# Side-chain replacements in a minibinder for a sugar-phosphate isomerase

The target was a sugar-phosphate isomerase of the RpiB/LacA/LacB family, from Clostridia.

Target sequence: MKVLFVCTGNTCRSPMAEGLFNAQAKALGKDFKAKSAGVFAPEGFSASQEAIKVLKEDYNIDISNHKSKSLTRQDVEQADLILTMSNSHKRSILMQYPEYSHKVFTIKEFVGLDGEVEDPYGMPIDVYKKTAEELNGLISKVIQKISQER

Starting binder sequence: DRLYRKFHRLYVAGHRRVEKLERWLAENPNGSKRKRRRVRRALKRAQKRTYRIMKAIDAYIAAQ

Predicted starting complex, target first:
Amino acid sequence: MKVLFVCTGNTCRSPMAEGLFNAQAKALGKDFKAKSAGVFAPEGFSASQEAIKVLKEDYNIDISNHKSKSLTRQDVEQADLILTMSNSHKRSILMQYPEYSHKVFTIKEFVGLDGEVEDPYGMPIDVYKKTAEELNGLISKVIQKISQER
Amino acid sequence: DRLYRKFHRLYVAGHRRVEKLERWLAENPNGSKRKRRRVRRALKRAQKRTYRIMKAIDAYIAAQ
């Protein structure tokens, strides 16, 4: 099971989601893997320092080697499930890859919730902590849901 | 689309500026308190500008 997390720049929300998902899946002994990309990413940039710090300190997850990348057709094709942080990300993917609409959702809609995951970029580290906490809870629900599918 | 490419160039430039300022602070931990404060303020401004560009991109995408 391959999951792709998508945000705008692939420097905050989606690299945090990738790290959190892979840690939870490993802890549960699931053969699930996540990657991340951005719909409008600069190439080759590290995750924000706040994202790196929060994941290391609060979750013991190291994303310091993450490099931002733009979403490619190969990424979309290889993913079994694509989870976006916002409706605009979802719309961008569907405009470019309408044939893959069946596997593209916002993370919140996938788990039966309203709303979007807000971008913490440029905010104090406490906002990043709240975003990581929200993503971690949503990811637990995602793993539960995909574990029930056969 | 000329507007899409302009937004992309601005967004990349914003991230490069932020990275440069962050690198300076990491490489100069014992630098002048005044200089470090000025660089931290510049970093905050660059982050805010980059965020506004990202929000404009999100709005542009939503309008398509």

All structures here were computed rather than measured, so every effect on binding is a prediction.

## 1. M54→F

Replacing M54, in the binder's second helix, with phenylalanine made the design less likely to bind, by the model. The methionine had rested against target T8 and D119, whereas the variant could not be placed on the target with confidence. A rigid ring may have fitted poorly where a flexible chain could adapt. The starting design remained the parent sequence, on which the next replacement was made.

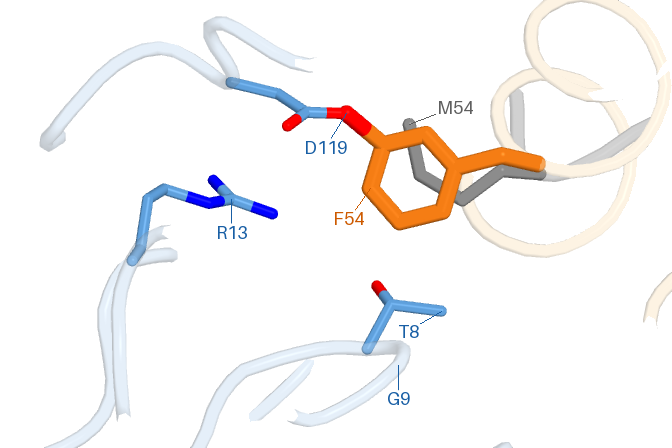
M54→F beside target T8, G9, R13 and D119, with the old side chain gray, the new one orange and the target's residues blue. The close-ups each come from a single predicted structure, whose polar contacts are dashed; the description keeps to bonds found in a majority of the models.

## 2. Q47→K

With Q47→K in helix 2, the model rated binding more likely. The glutamine had touched target Y121; the lysine formed a salt bridge with target E50 and lay against G122. Pairing opposite charges probably explained the gain, which came even though binder Y11 lost contact with target T8. K47 entered the parent sequence.

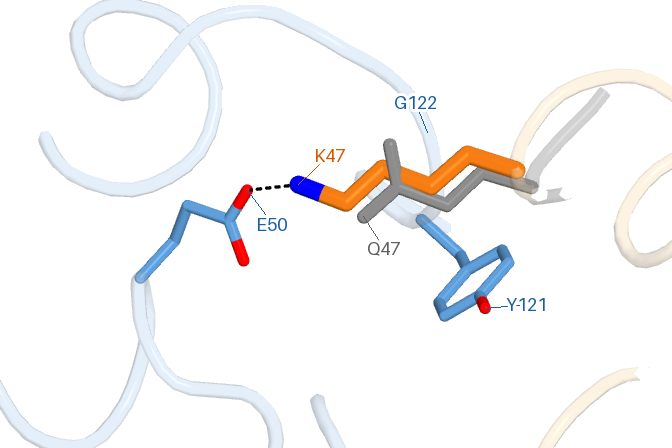
Q47→K with target E50, Y121 and G122.

## 3. E19→Y

In helix 1, E19→Y lowered the predicted likelihood of binding. Both side chains touched target F45, and binder Y11 regained its contact with target T8, so these contacts did not explain the decline. Offering an aromatic partner to F45 was not enough, and E19 stayed.

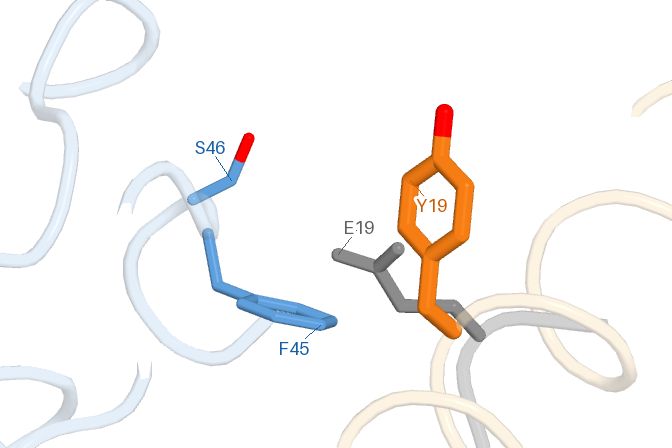
E19→Y near target F45 and S46.

## 4. Y4→I

The replacement Y4→I, early in helix 1, left the design about as likely to bind as the parent sequence, by the model. Isoleucine leaned on target F40 as tyrosine had, suggesting that this contact did not require a ring. Elsewhere, binder Y11 and Y51 picked up target T8 and D119, respectively, while binder F7 and E22 let go of F40 and Q49. The replacement was not kept.

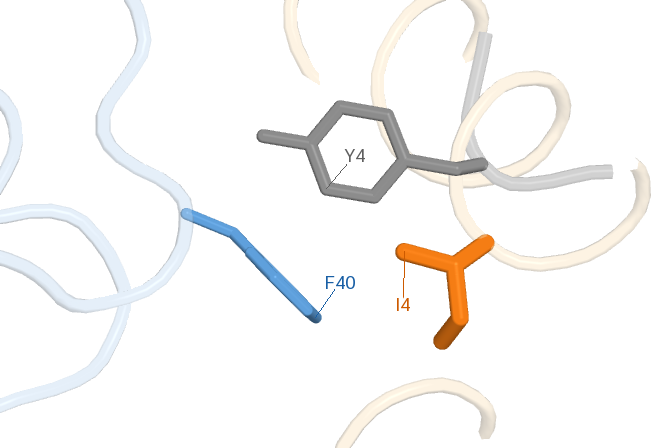
Y4→I next to target F40.

## 5. E19→N

Binding became less likely in the model when binder E19 was changed to asparagine. Contact with target F45 persisted, leaving the cause unclear. Since tyrosine had also fared worse, glutamate's charge or its particular shape may have mattered. The parent sequence was unchanged.

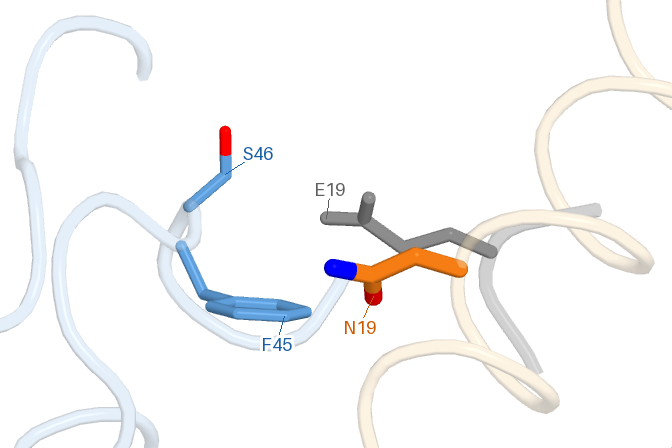
E19→N with target F45 and S46.

## 6. Y51→L

Y51→L, in helix 2, made no appreciable difference to the modelled likelihood of binding. Leucine took over the tyrosine's contact with target Y121. The binder's ring and hydroxyl apparently added little beyond what a smaller nonpolar group could supply. Leucine was not carried forward.

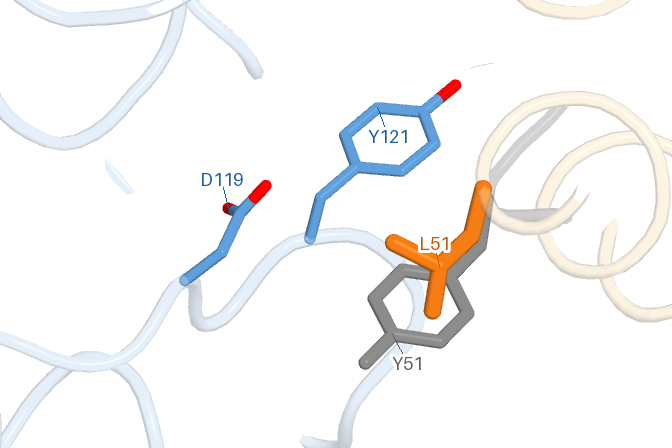
Y51→L beside target D119 and Y121.

## 7. K47→G

The design carrying K47→G was far less likely to bind, by the model. Glycine removed the side chain that had paired with target E50 and touched G122, and no reliable bound arrangement emerged. Losing the salt bridge was a plausible cause, although glycine's flexibility could also have destabilized helix 2. The parent sequence kept K47.

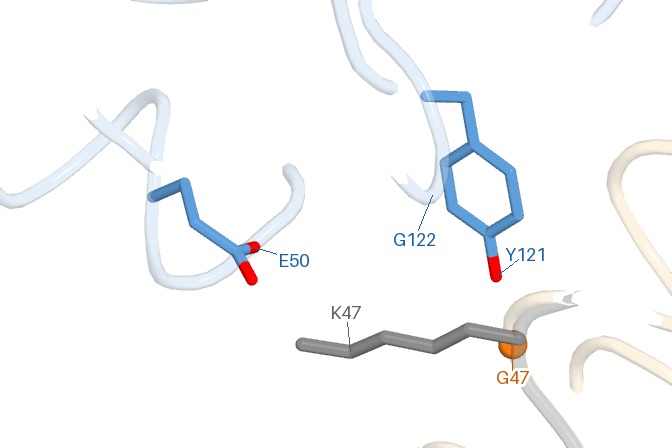
K47→G near target E50, Y121 and G122.

## 8. Y4→R

Arginine in place of binder Y4 raised the predicted chance of binding. Old and new residues both lay against target F40, so that contact alone did not account for the improvement. Arginine can lay its carbon chain along a ring while offering a charged, hydrogen-bonding tip, which may have set it apart from tyrosine and isoleucine. R4 joined K47 in the parent sequence.

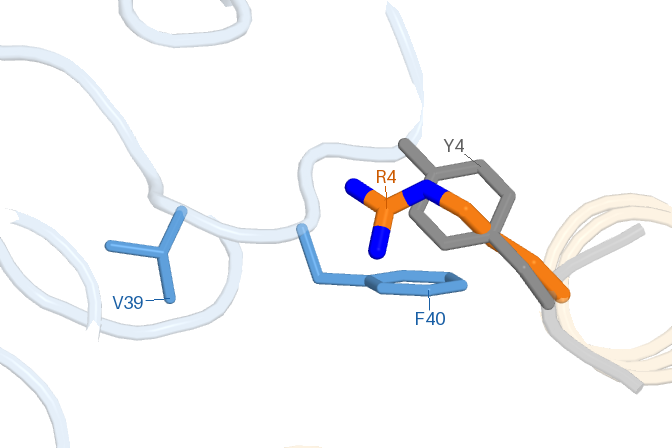
Y4→R with target V39 and F40.

## 9. I57→V

This step made the replacement I57→V in helix 2, and the model judged binding less likely. Valine still reached target F40, as isoleucine had. Being one carbon smaller, it may have filled the space beside the ring less snugly. I57 was retained.

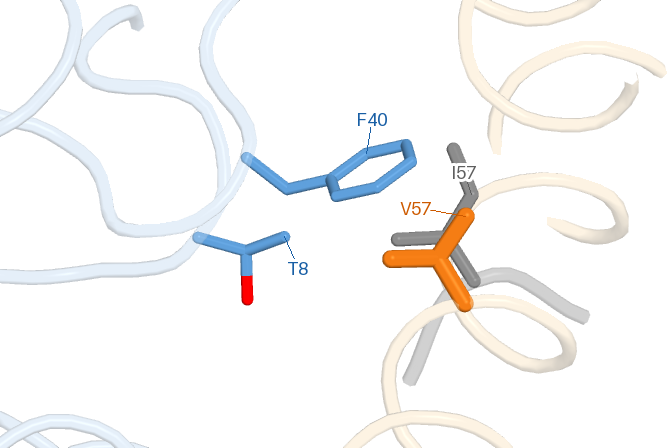
I57→V beside target T8 and F40.

## 10. I61→E

Near the end of helix 2, I61→E reduced the computed likelihood of binding. In the parent sequence I61 touched target F40, and the glutamate did too. The probable cost was chemical: a carboxylate prefers water or polar partners to the nonpolar face of a phenyl ring. The replacement was dropped.

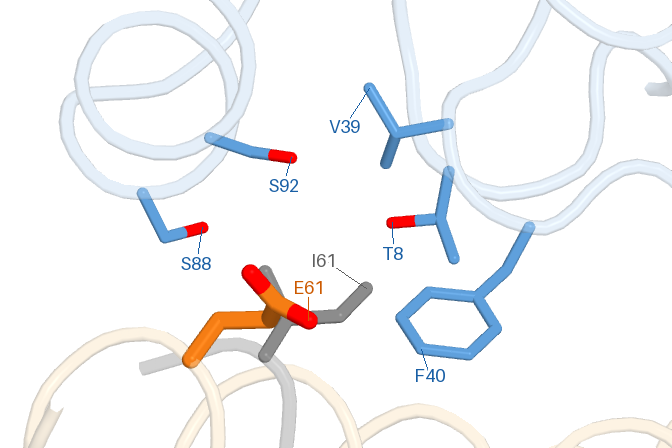
I61→E among target T8, V39, F40, S88 and S92.

## 11. Y51→R

By the model, Y51→R made the design far more likely to bind. Tyrosine had simply rested on target Y121. Arginine hydrogen-bonded to the backbone of target D119 and Y121 and stretched along Y121, G122 and M123. Its guanidinium group is well suited to donating hydrogen bonds to a loop's carbonyls, which could explain why it helped where leucine had not.

The contacts of helix 1 changed too, and may have contributed. Binder Y11 gained a hydrogen bond to the backbone of target G9 and a contact with F45, binder H8 moved from target F40 to P42, and binder H15 lost target T11 and P42. R51 was added to the parent sequence.

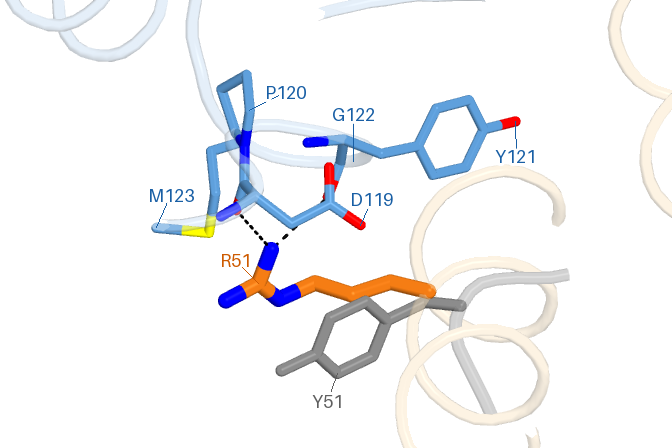
Y51→R with target D119, P120, Y121, G122 and M123.

## 12. H15→Y

Exchanging H15 in helix 1 for tyrosine gave a design predicted to be less likely to bind. The tyrosine preserved histidine's contacts with target F45 and Y121, reached P42 and hydrogen-bonded to T11. Among other shifts, however, binder E19 lost a hydrogen bond to the backbone of target S46, and binder Y11 parted from F45. The larger ring may have won its contacts at its neighbours' expense. H15 stayed.

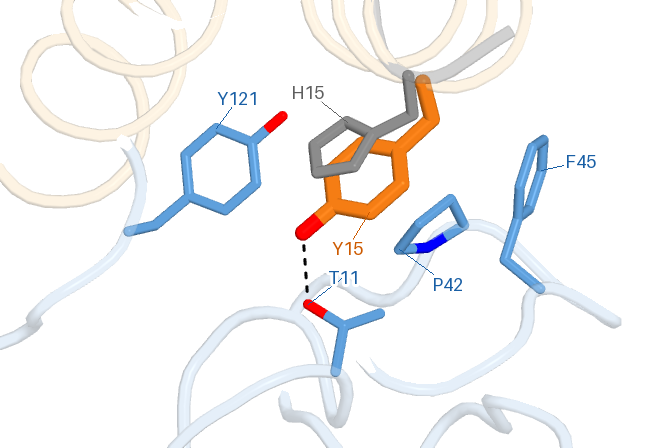
H15→Y among target T11, P42, F45 and Y121.

## 13. Y11→L

The modelled chance of binding held roughly steady after Y11→L in helix 1. Leucine maintained contact with target F40 and P42 but gave up F45 and G9, including the backbone hydrogen bond. Among the surrounding changes, binder H8 and Y60 came to touch target F40, perhaps compensating. Nonpolar coverage of F40 and P42 seemed to matter more here than the hydroxyl. The parent sequence retained Y11.

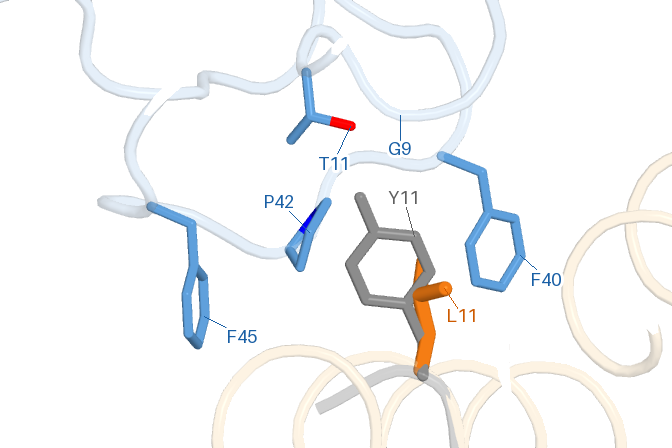
Y11→L with target G9, T11, F40, P42 and F45.

## 14. F7→L

F7→L, also in helix 1, left the design less likely to bind in the model. Phenylalanine had sat against target F40, which leucine only grazed. Binder Y11 also lost its contacts with target F40 and F45 and its hydrogen bond to G9. New contacts from binder H8 and Y60 to F40, and from binder M54 to Y121, apparently did not make up the difference. The larger ring probably covered F40 better, and F7 was kept.

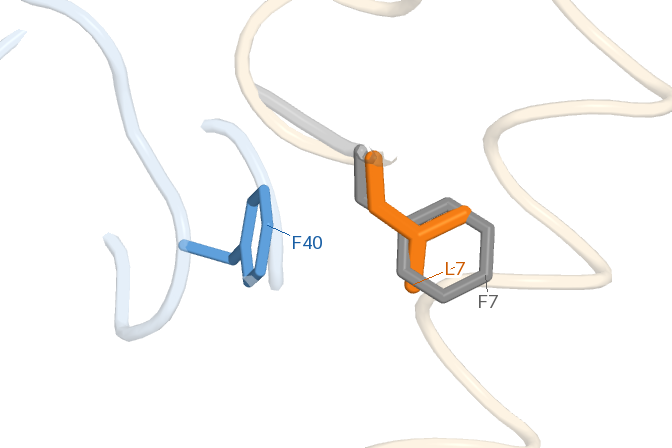
F7→L next to target F40.

## 15. K47→E

With glutamate substituted for binder K47, the predicted likelihood of binding fell sharply. The salt bridge to target E50 gave way to a close approach between negative charges, so attraction presumably turned into repulsion. Binder Y11 and E19 also lost their hydrogen bonds to the target backbone at G9 and S46. The replacement was discarded.

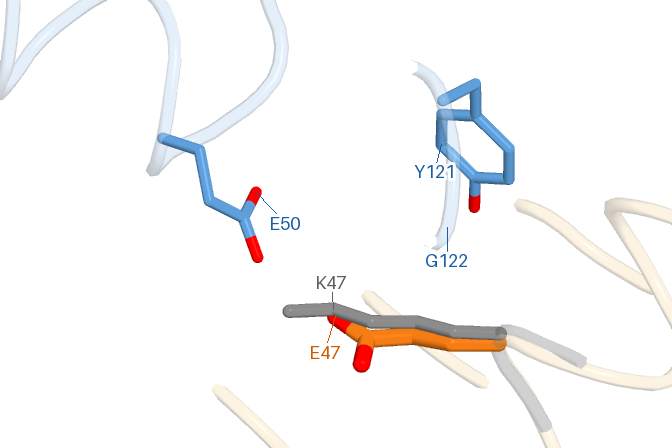
K47→E beside target E50, Y121 and G122.

## 16. K47→N

The model found binding far less likely with K47→N. Short and neutral, asparagine scarcely reached target E50, Y121 and G122, and the salt bridge was gone. Together with the glutamine, glycine and glutamate variants, this suggested that avoiding repulsion was not enough: the site favored a positive charge on a long side chain. K47 remained.

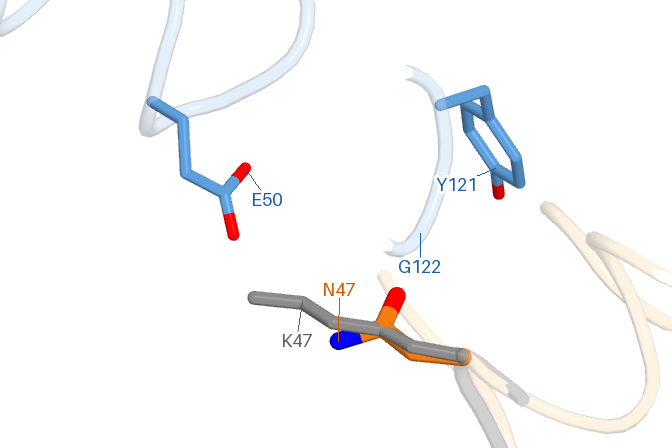
K47→N with target E50, Y121 and G122.

## 17. Y11→R

Changing binder Y11 to arginine made the design much less likely to bind, by the model. Tyrosine had contacted target G9, F40, P42 and F45, but the variant's position on the target was too uncertain to assign contacts. Because leucine had been tolerated, the likeliest difficulty was placing a charge in a largely nonpolar patch. The parent sequence was left as it was.

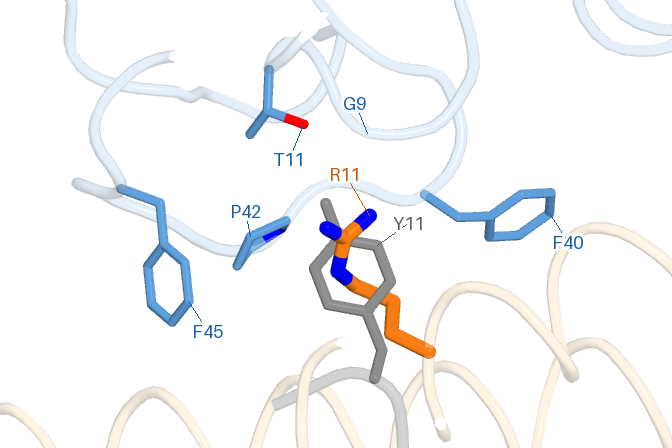
Y11→R among target G9, T11, F40, P42 and F45.

## The final design and what the predictions favored

The best design was the one from step 11, carrying Y4→R, Q47→K and Y51→R. By the model, it was far more likely to bind than the starting design, and its interface was predicted with confidence.

Final binder sequence: DRLRRKFHRLYVAGHRRVEKLERWLAENPNGSKRKRRRVRRALKRAKKRTRRIMKAIDAYIAAQ

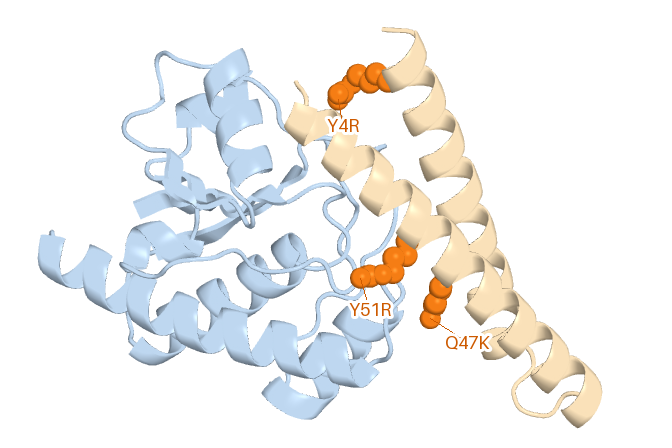
The whole final complex, with the target pale blue, the binder pale orange and the side chains that differ from the start shown as orange spheres.

Around target F40, P42 and F45, the predictions favored well-fitted nonpolar side chains. On the binder, that meant phenylalanine over leucine at position 7, tyrosine or leucine at 11, and isoleucine over valine at 57. Flexible M54 beside target T8 and nonpolar I61, which ended up against target S88, also outperformed the alternatives tried.

At the polar sites, the predictions favored long side chains with specific partners: binder K47 paired with target E50, and binder R51 bonded to the backbone of target D119 and Y121. In the final complex, binder R4 touched target F40 while hydrogen-bonding to the backbone of V39, a possible reason for its advantage. Binder E19 similarly combined contact with target F45 and a hydrogen bond to the backbone of S46.

The binder changes to avoid, by the model, were above all a loss of positive charge at 47 and arginine at 11. Also disfavored were glutamate at 61, bulkier aromatic residues at 15 and 54, smaller side chains at 7 and 57, and tyrosine or asparagine at 19.